# Nanobody mutations at the surface of a DUF2237 protein

The target was a bacterial DUF2237 domain-containing protein.

Target sequence: MEMDESINVFGEALVGCGGDPVTGFFRDNKCNTSPQDVGSHTICIEASQQFLEFSRFKGNDLSTPRPEFNFDGIKPGDTWCLCAERWLEAYQGDRAPRVHLRKTHIKALEVVPIEILKKYALDLS

Starting nanobody, numbered sequentially: QLQLVESGGGLVQAGGSMRLSCAASRNIINYNMGWHRQAPGKQRELVAKIVGPIITYADSVKGRFTISRDNTKNTVYLQMNSLKVEDTAVYYCAAYPDYSAQVYWGQGTQVTVSS

Predicted structure:
């Protein structure tokens, strides 16, 4: 699989998005992406209870374990490389989780404008 | 395991229309869904996808093809209008869970557009 350049939304080296749970399209604990990443798993979130409940309601159940995929489910406080379109869905529903911009791949900006993401950033000074 | 079965392919004249269906063996509400195609001697390419509320089309089919899903029937559709010879390919239904790089593929349905 050919990985796109590992660059965050600021044009800097992409910072890792946790490691427990293991995340990322490549399962490398970075929100790296490629043309084959149809879901655009590019936004590093910090999950909230509110988001997880919304996500389950919208058909993106991230809470239930899926052992066949080595996915234990995510809990409030966990970091996760979320599909950019699913983040946008949550934003439109006023339930978007906070994000780590330095850990978010620049390709996320094809889906969500940077000015919107900044409103939810955990890592702006 | 989620199983996907495509139907609706066949032979059609250029300028014609065709509708593909993809029946899933389980509830698809938790899956992002898409259609891909592979022409002879070429790599498989994305045609259309539904990811959450967002629908995306390849430039080559934009305005001519429409993807839709009916979660109550566990079915995804691809309506293909204004077909061109270049659209000739095997069309594959795909499902993409958000929590995995695993892609579930159907067996494909042949679409042949004659001039």
């Amino acid at each position: 699989m050919e990985m796109d350049e590992s660059i965050n939304v600021f044009g800097e080296a992409l910072v890792g998005c946790g490691g427990d749970p293991v995340t990322g399209f490549f399962r490398d604990n970075k929100c790296n992406t490629s043309p084959q990443d149809v879901g655009s798993h590019t936004i590093c979130i910090e999950a909230s209870q509110q988001f997880l409940e919304f996500s389950r309601f919208k058909g993106n159940d991230l809470s239930t374990p899926r052992p066949e995929f080595n996915f234990d489910g995510i809990k409030p406080g966990d970091t996760w490389c979320l599909c950019a379109e699913r983040w946008l869905e949550a934003y439109q529903g006023d339930r978007a989780p906070r994000v780590h911009l330095r850990k978010t791949h620049i390709k996320a900006l094809e889906v969500v404008p940077i000015e919107i993401l900044k409103k939810y950033a955990l890592d702006l000074s | 395991q989620l199983q996907l079965v495509e139907s609706g392919g066949g032979l059609v004249q250029a300028g014609g229309s065709m509708r593909l269906s993809c029946a899933a063996s389980r509830n698809i509400i938790n899956y992002n869904m898409g259609w891909h195609r592979q022409a002879p001697g070429k790599q498989r390419e994305l045609v259309a996808k539904i990811v959450g509320p967002i629908i995306t089309y390849a430039d080559s089919v934009k305005g001519r093809f429409t993807i839709s899903r009916d979660n109550t029937k566990n079915t995804v559709y691809l309506q293909m209008n204004s077909l061109k010879v270049e659209d000739t390919a095997v069309y594959y239904c795909a499902a993409y869970p958000d929590y995995s790089a695993q892609v579930y593929w159907g067996q494909g349905t042949q679409v042949t557009v004659s001039s």

All structures and binding changes described here were predicted by computation, not observed experimentally.

## The CDR2 and CDR3 loops

The first design was p.Lys49Arg + p.Gly52Leu. Binder Lys49 had hydrogen-bonded to the backbone of target Val38, while Gly52 grazed target Arg86 and Glu89. Predicted binding dropped sharply. No reliable complex emerged, leaving the cause unresolved.

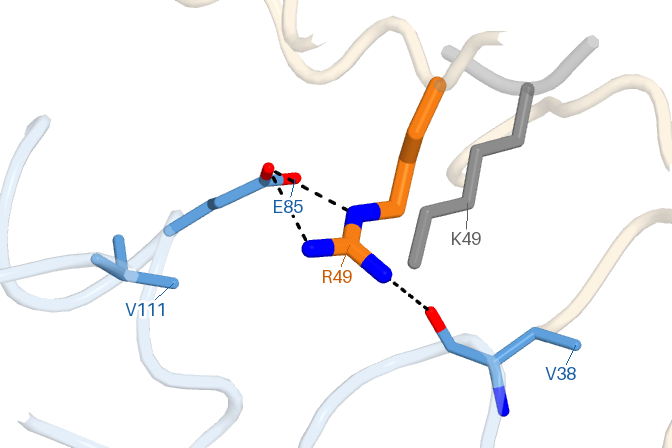
Mutation p.Lys49Arg, with the old side chain gray, the new one orange, and target Val38 and Glu85 blue. These views use one predicted model apiece and draw its polar contacts as dashes; the description keeps to bonds found in a majority of the models.

In p.Tyr99Gly + p.Tyr104Phe, both replaced tyrosines had touched target Phe69, with Tyr99 also meeting target Arg66 and Phe71. The pair seemed to leave modelled affinity lower. The binder's placement was uncertain, but losing the ring at 99 was a plausible cause.

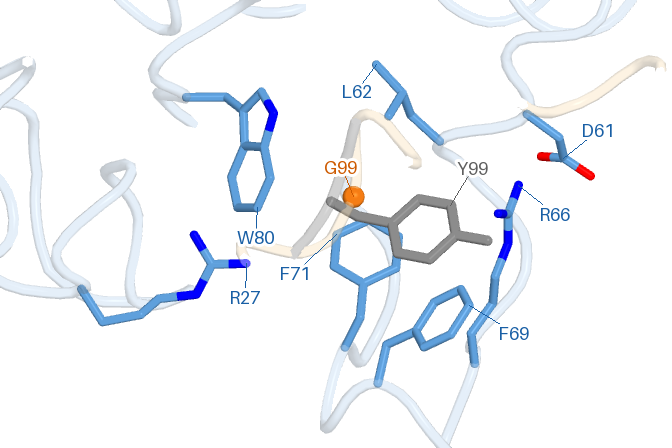
Mutation p.Tyr99Gly with target Arg66, Phe69 and Phe71.

Before p.Pro97Leu + p.Ala101Pro, Pro97 scarcely reached target His41 and Ala101 rested on target Phe25. The variant was predicted to bind more strongly and became the parent sequence. Leu97 reached target Phe69, which binder Tyr104 released, and Pro101 kept the Phe25 contact. Hydrophobic packing and a stiffer loop may both have helped.

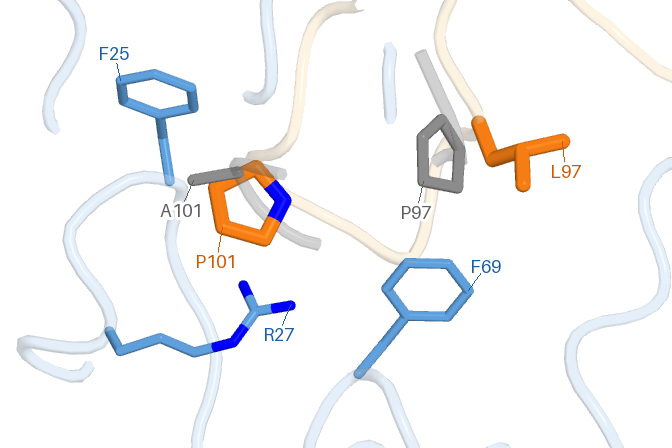
Mutations p.Pro97Leu + p.Ala101Pro with target Phe25 and Phe69.

Mutation p.Tyr96Val replaced a ring that lay against target Val38 and Gly39 and hydrogen-bonded to the Val38 backbone. Computed binding stayed level, and the parent sequence was kept. Valine still touched Val38, suggesting that the hydrogen bond was dispensable.

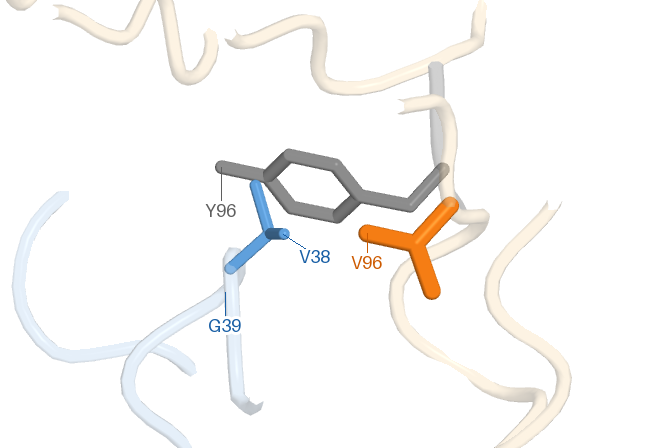
Mutation p.Tyr96Val with target Val38 and Gly39.

Design p.Asn30His + p.Pro101Gly + p.Val103Tyr altered residues touching target Gly59, Phe25 and Val38, respectively. Predicted affinity came out far lower. His30 and Tyr103 added hydrogen bonds, but Gly101 lost target Phe25 and binder Leu97 left target Phe69. A looser or displaced CDR3 may have outweighed the new bonds.

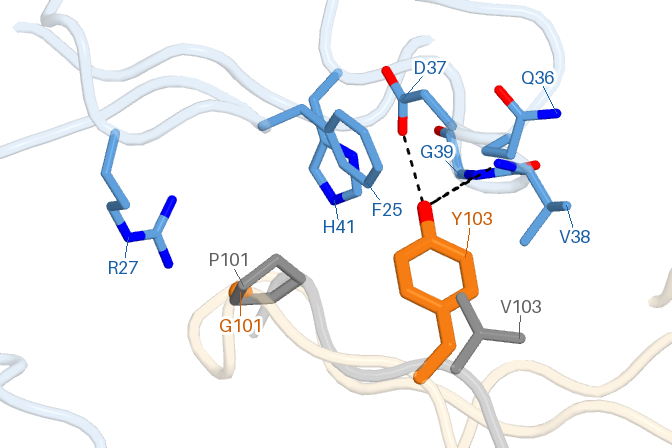
Mutations p.Pro101Gly + p.Val103Tyr with target Phe25, Asp37 and Val38.

## The target helix facing CDR2

In p.Ile54Arg + p.Tyr96Leu, the isoleucine had lain along target Glu85, Leu88 and Glu89, and the tyrosine against target Val38 and Gly39. The variant was expected to bind less strongly than the parent sequence. Arg54 lost the Glu89 contact and formed no salt bridge, while Leu96 shifted to target Phe25 and His41. Either change could have been responsible.

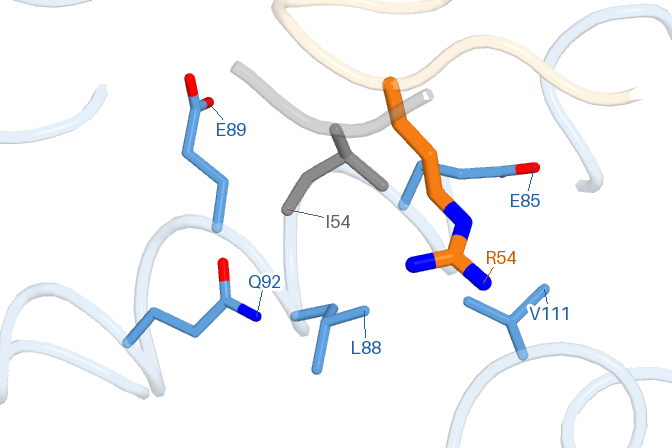
Mutation p.Ile54Arg with target Glu85, Leu88 and Glu89.

Design p.Val51Tyr + p.Ile54Ala changed that same isoleucine and a valine touching target Glu85 and Arg86. Modelled binding fell. Tyr51 retained only Glu85, and Ala54 made no lasting contact, so reduced coverage of the helix probably contributed.

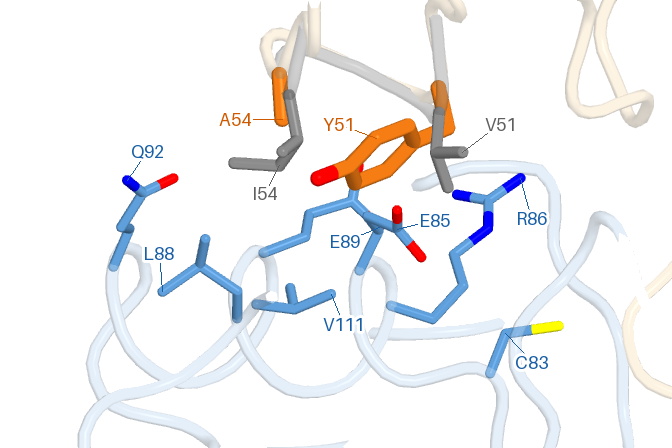
Mutations p.Val51Tyr + p.Ile54Ala with target Glu85, Arg86 and Leu88.

Mutation p.Gly52Tyr altered only the glycine that skimmed target Arg86 and Glu89. It appeared to leave predicted affinity much lower. No dependable bound structure was obtained. The position may have lacked room for a side chain, or required a backbone conformation that glycine adopts most easily.

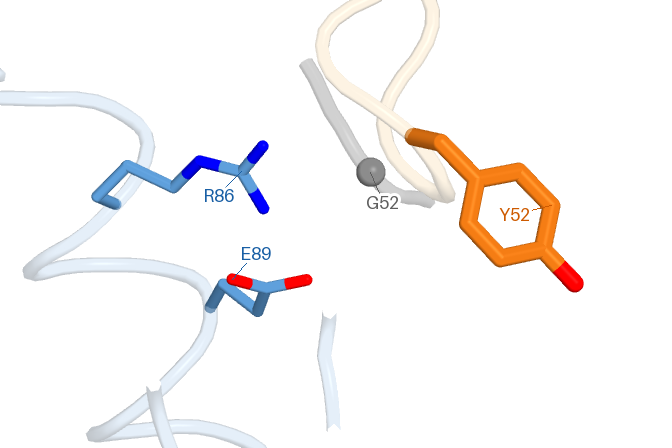
Mutation p.Gly52Tyr with target Arg86 and Glu89.

Next door, p.Pro53Thr replaced a proline resting on target Glu89. This variant bound more strongly in the model and became the parent sequence. Thr53 hydrogen-bonded to Glu89 through both backbone and side chain. Proline has neither an amide hydrogen nor a hydroxyl to offer a carboxylate, which likely explained the gain.

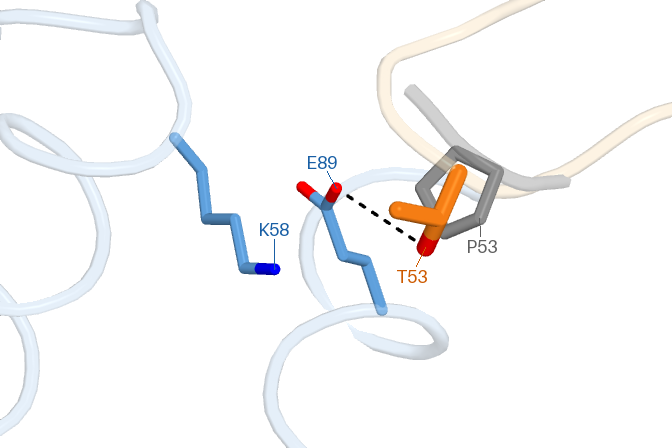
Mutation p.Pro53Thr with target Lys58 and Glu89.

## The target loops and the adjoining helix

Mutation p.Tyr99Phe removed the hydroxyl from a ring set against target Leu62, Arg66, Phe69 and Phe71. Predicted binding held steady, and tyrosine was retained. Phenylalanine preserved those contacts and the bond from its backbone to target Arg27, implying that the hydroxyl added little.

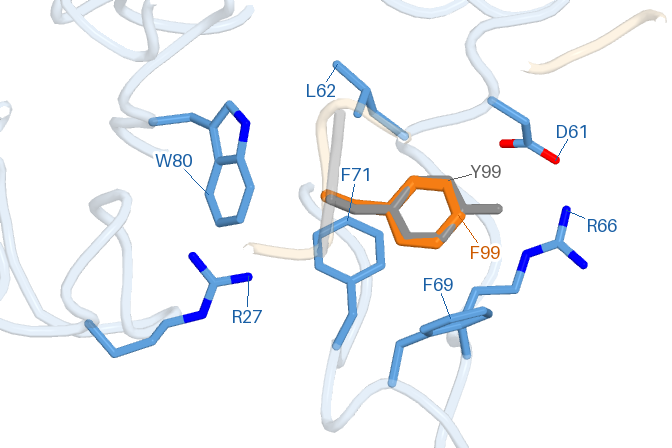
Mutation p.Tyr99Phe with target Leu62, Arg66, Phe69 and Phe71.

In CDR1, p.Asn30Phe replaced a residue that only brushed target Gly59. Computed affinity remained about where it was, and the mutation was not carried forward. The ring settled against Gly59, apparently too marginal a contact to matter.

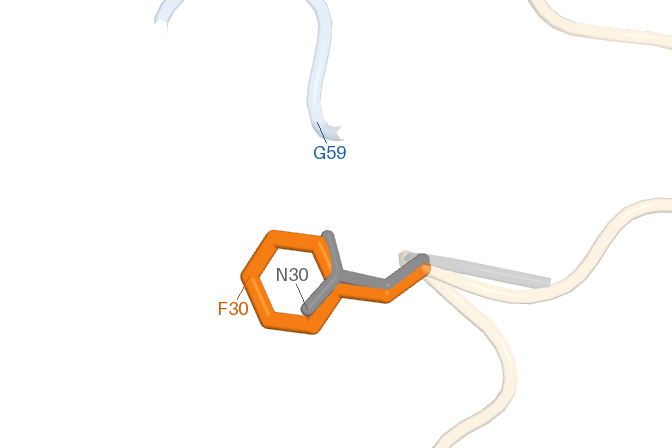
Mutation p.Asn30Phe with target Gly59.

Design p.Gly52Asn + p.Tyr99Trp + p.Pro101Leu changed the glycine near target Glu89, the ring beside target Phe69 and the proline on target Phe25. It was predicted to bind far less strongly than the parent sequence. Asn52 bonded to Glu89 while binder Thr53 lost its bonds there, Trp99 lost target Arg27 and Leu62, and Leu101 touched target Phe25 and Arg27. The result fitted a need for glycine at 52 without isolating it.

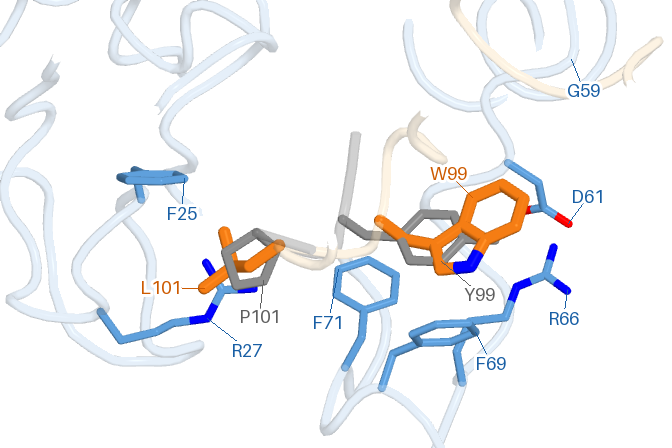
Mutations p.Tyr99Trp + p.Pro101Leu with target Phe25, Arg27 and Phe69.

Before p.Tyr96Leu + p.Asp98Leu + p.Pro101Gly, Asp98 hydrogen-bonded to target His41 and Asn60 and formed a salt bridge with target Arg86; Tyr96 and Pro101 touched target Val38 and Phe25, respectively. Modelled binding fell steeply. Leu96 still reached Val38, but Leu98 merely leaned on Asn60 and Gly101 hardly met the target. Lost polar bonds and greater loop flexibility were both plausible causes.

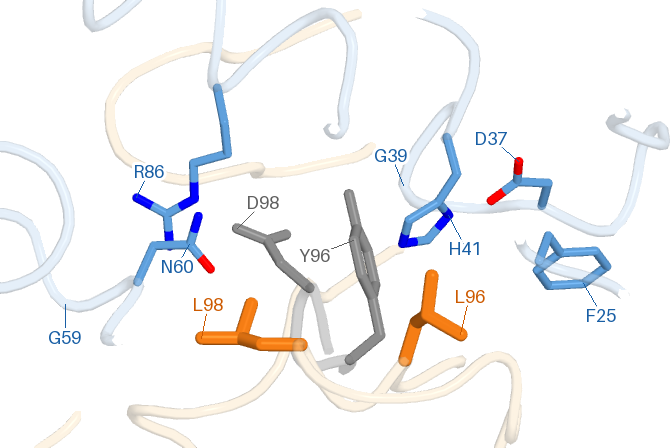
Mutations p.Tyr96Leu + p.Asp98Leu with target His41, Asn60 and Arg86.

Design p.Val51Arg + p.Gly52Arg + p.Asp98Ser replaced three residues near target Arg86, including its salt-bridge partner. Expected affinity was far lower. The binder could not be placed reliably, though charge repulsion and the loss of Gly52 could each have contributed.

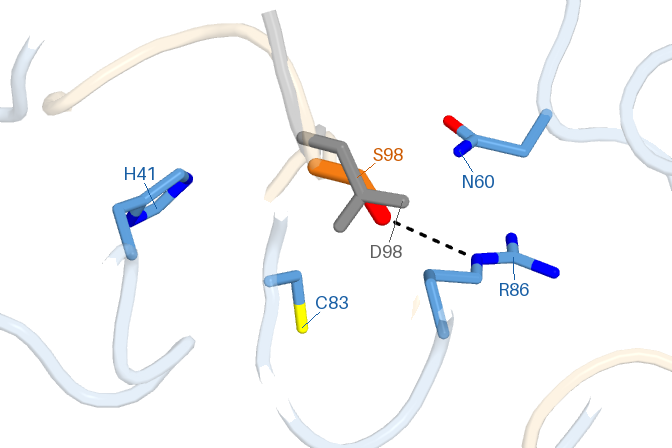
Mutation p.Asp98Ser with target His41, Asn60 and Arg86.

In p.Val51Asp + p.Asp98Glu + p.Ser100Thr, the valine had touched target Glu85 and Arg86, the aspartate target His41, Asn60 and Arg86, and the serine target Phe69. The variant was predicted to bind more strongly and became the parent sequence. Glu98 gave up the salt bridge but kept the His41 and Asn60 bonds, added bonds to target Trp80 and the Cys83 backbone, and nestled against target Leu62 and Leu82. Thr100 stayed on Phe69, while Asp51 sat near the like-charged Glu85. Glutamate's longer reach may have helped, but none of these mutations was tested alone.

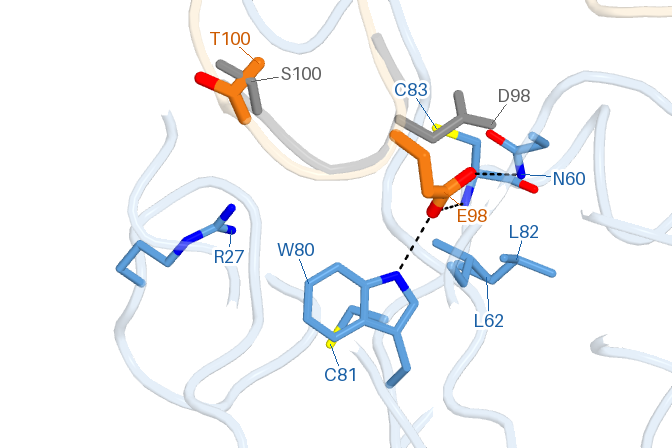
Mutations p.Asp98Glu + p.Ser100Thr with target Asn60, Trp80 and Cys83.

Mutation p.Ile54Met exchanged the branched side chain on target Glu85, Leu88 and Glu89 for an unbranched one. Predicted binding dropped. Methionine kept those contacts and reached target Gln92, but binder Lys49 lost its salt bridge with Glu85. The more rigid isoleucine perhaps seated CDR2 better.

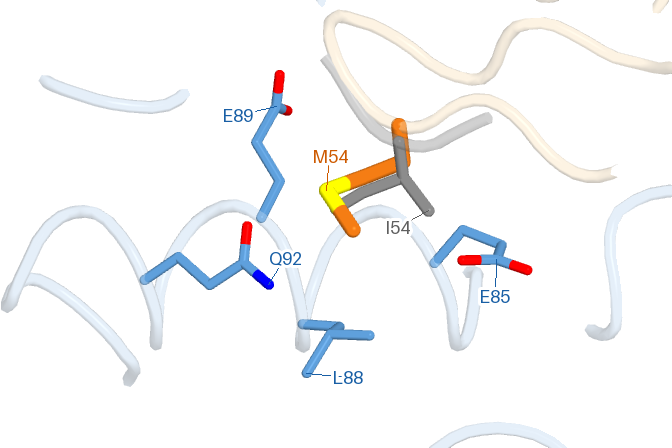
Mutation p.Ile54Met with target Glu85, Leu88, Glu89 and Gln92.

## The whole interface

The best design, predicted to bind far more strongly than the starting nanobody, carried p.Val51Asp + p.Pro53Thr + p.Pro97Leu + p.Asp98Glu + p.Ser100Thr + p.Ala101Pro.

Its sequence: QLQLVESGGGLVQAGGSMRLSCAASRNIINYNMGWHRQAPGKQRELVAKIDGTIITYADSVKGRFTISRDNTKNTVYLQMNSLKVEDTAVYYCAAYLEYTPQVYWGQGTQVTVSS

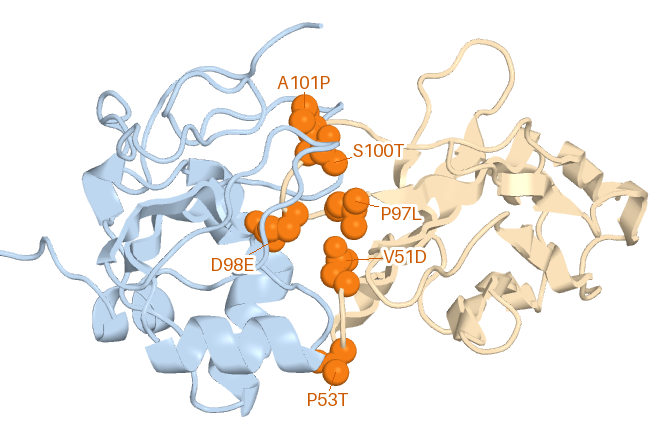
The final complex, with the target pale blue, the binder pale orange and the mutated side chains as orange spheres.

In CDR3, the predictions favored a carboxylate at 98, with glutamate reaching target Asn60, Trp80 and Cys83. Around it they favored nonpolar contacts with the target's phenylalanines: leucine at 97, tyrosine or phenylalanine at 99, and proline at 101. Most of these preferences came from combined mutations. In CDR2, they favored glycine at 52, a hydrogen-bond donor such as threonine at 53 for target Glu89, and isoleucine at 54 against the helix.

Binder positions 30 and 96 tolerated phenylalanine and valine, respectively, without benefit. The predictions disfavored every design that put a side chain at 52, replaced Ile54, removed the acid at 98, or introduced glycine at 99 or 101, even when new contacts formed elsewhere.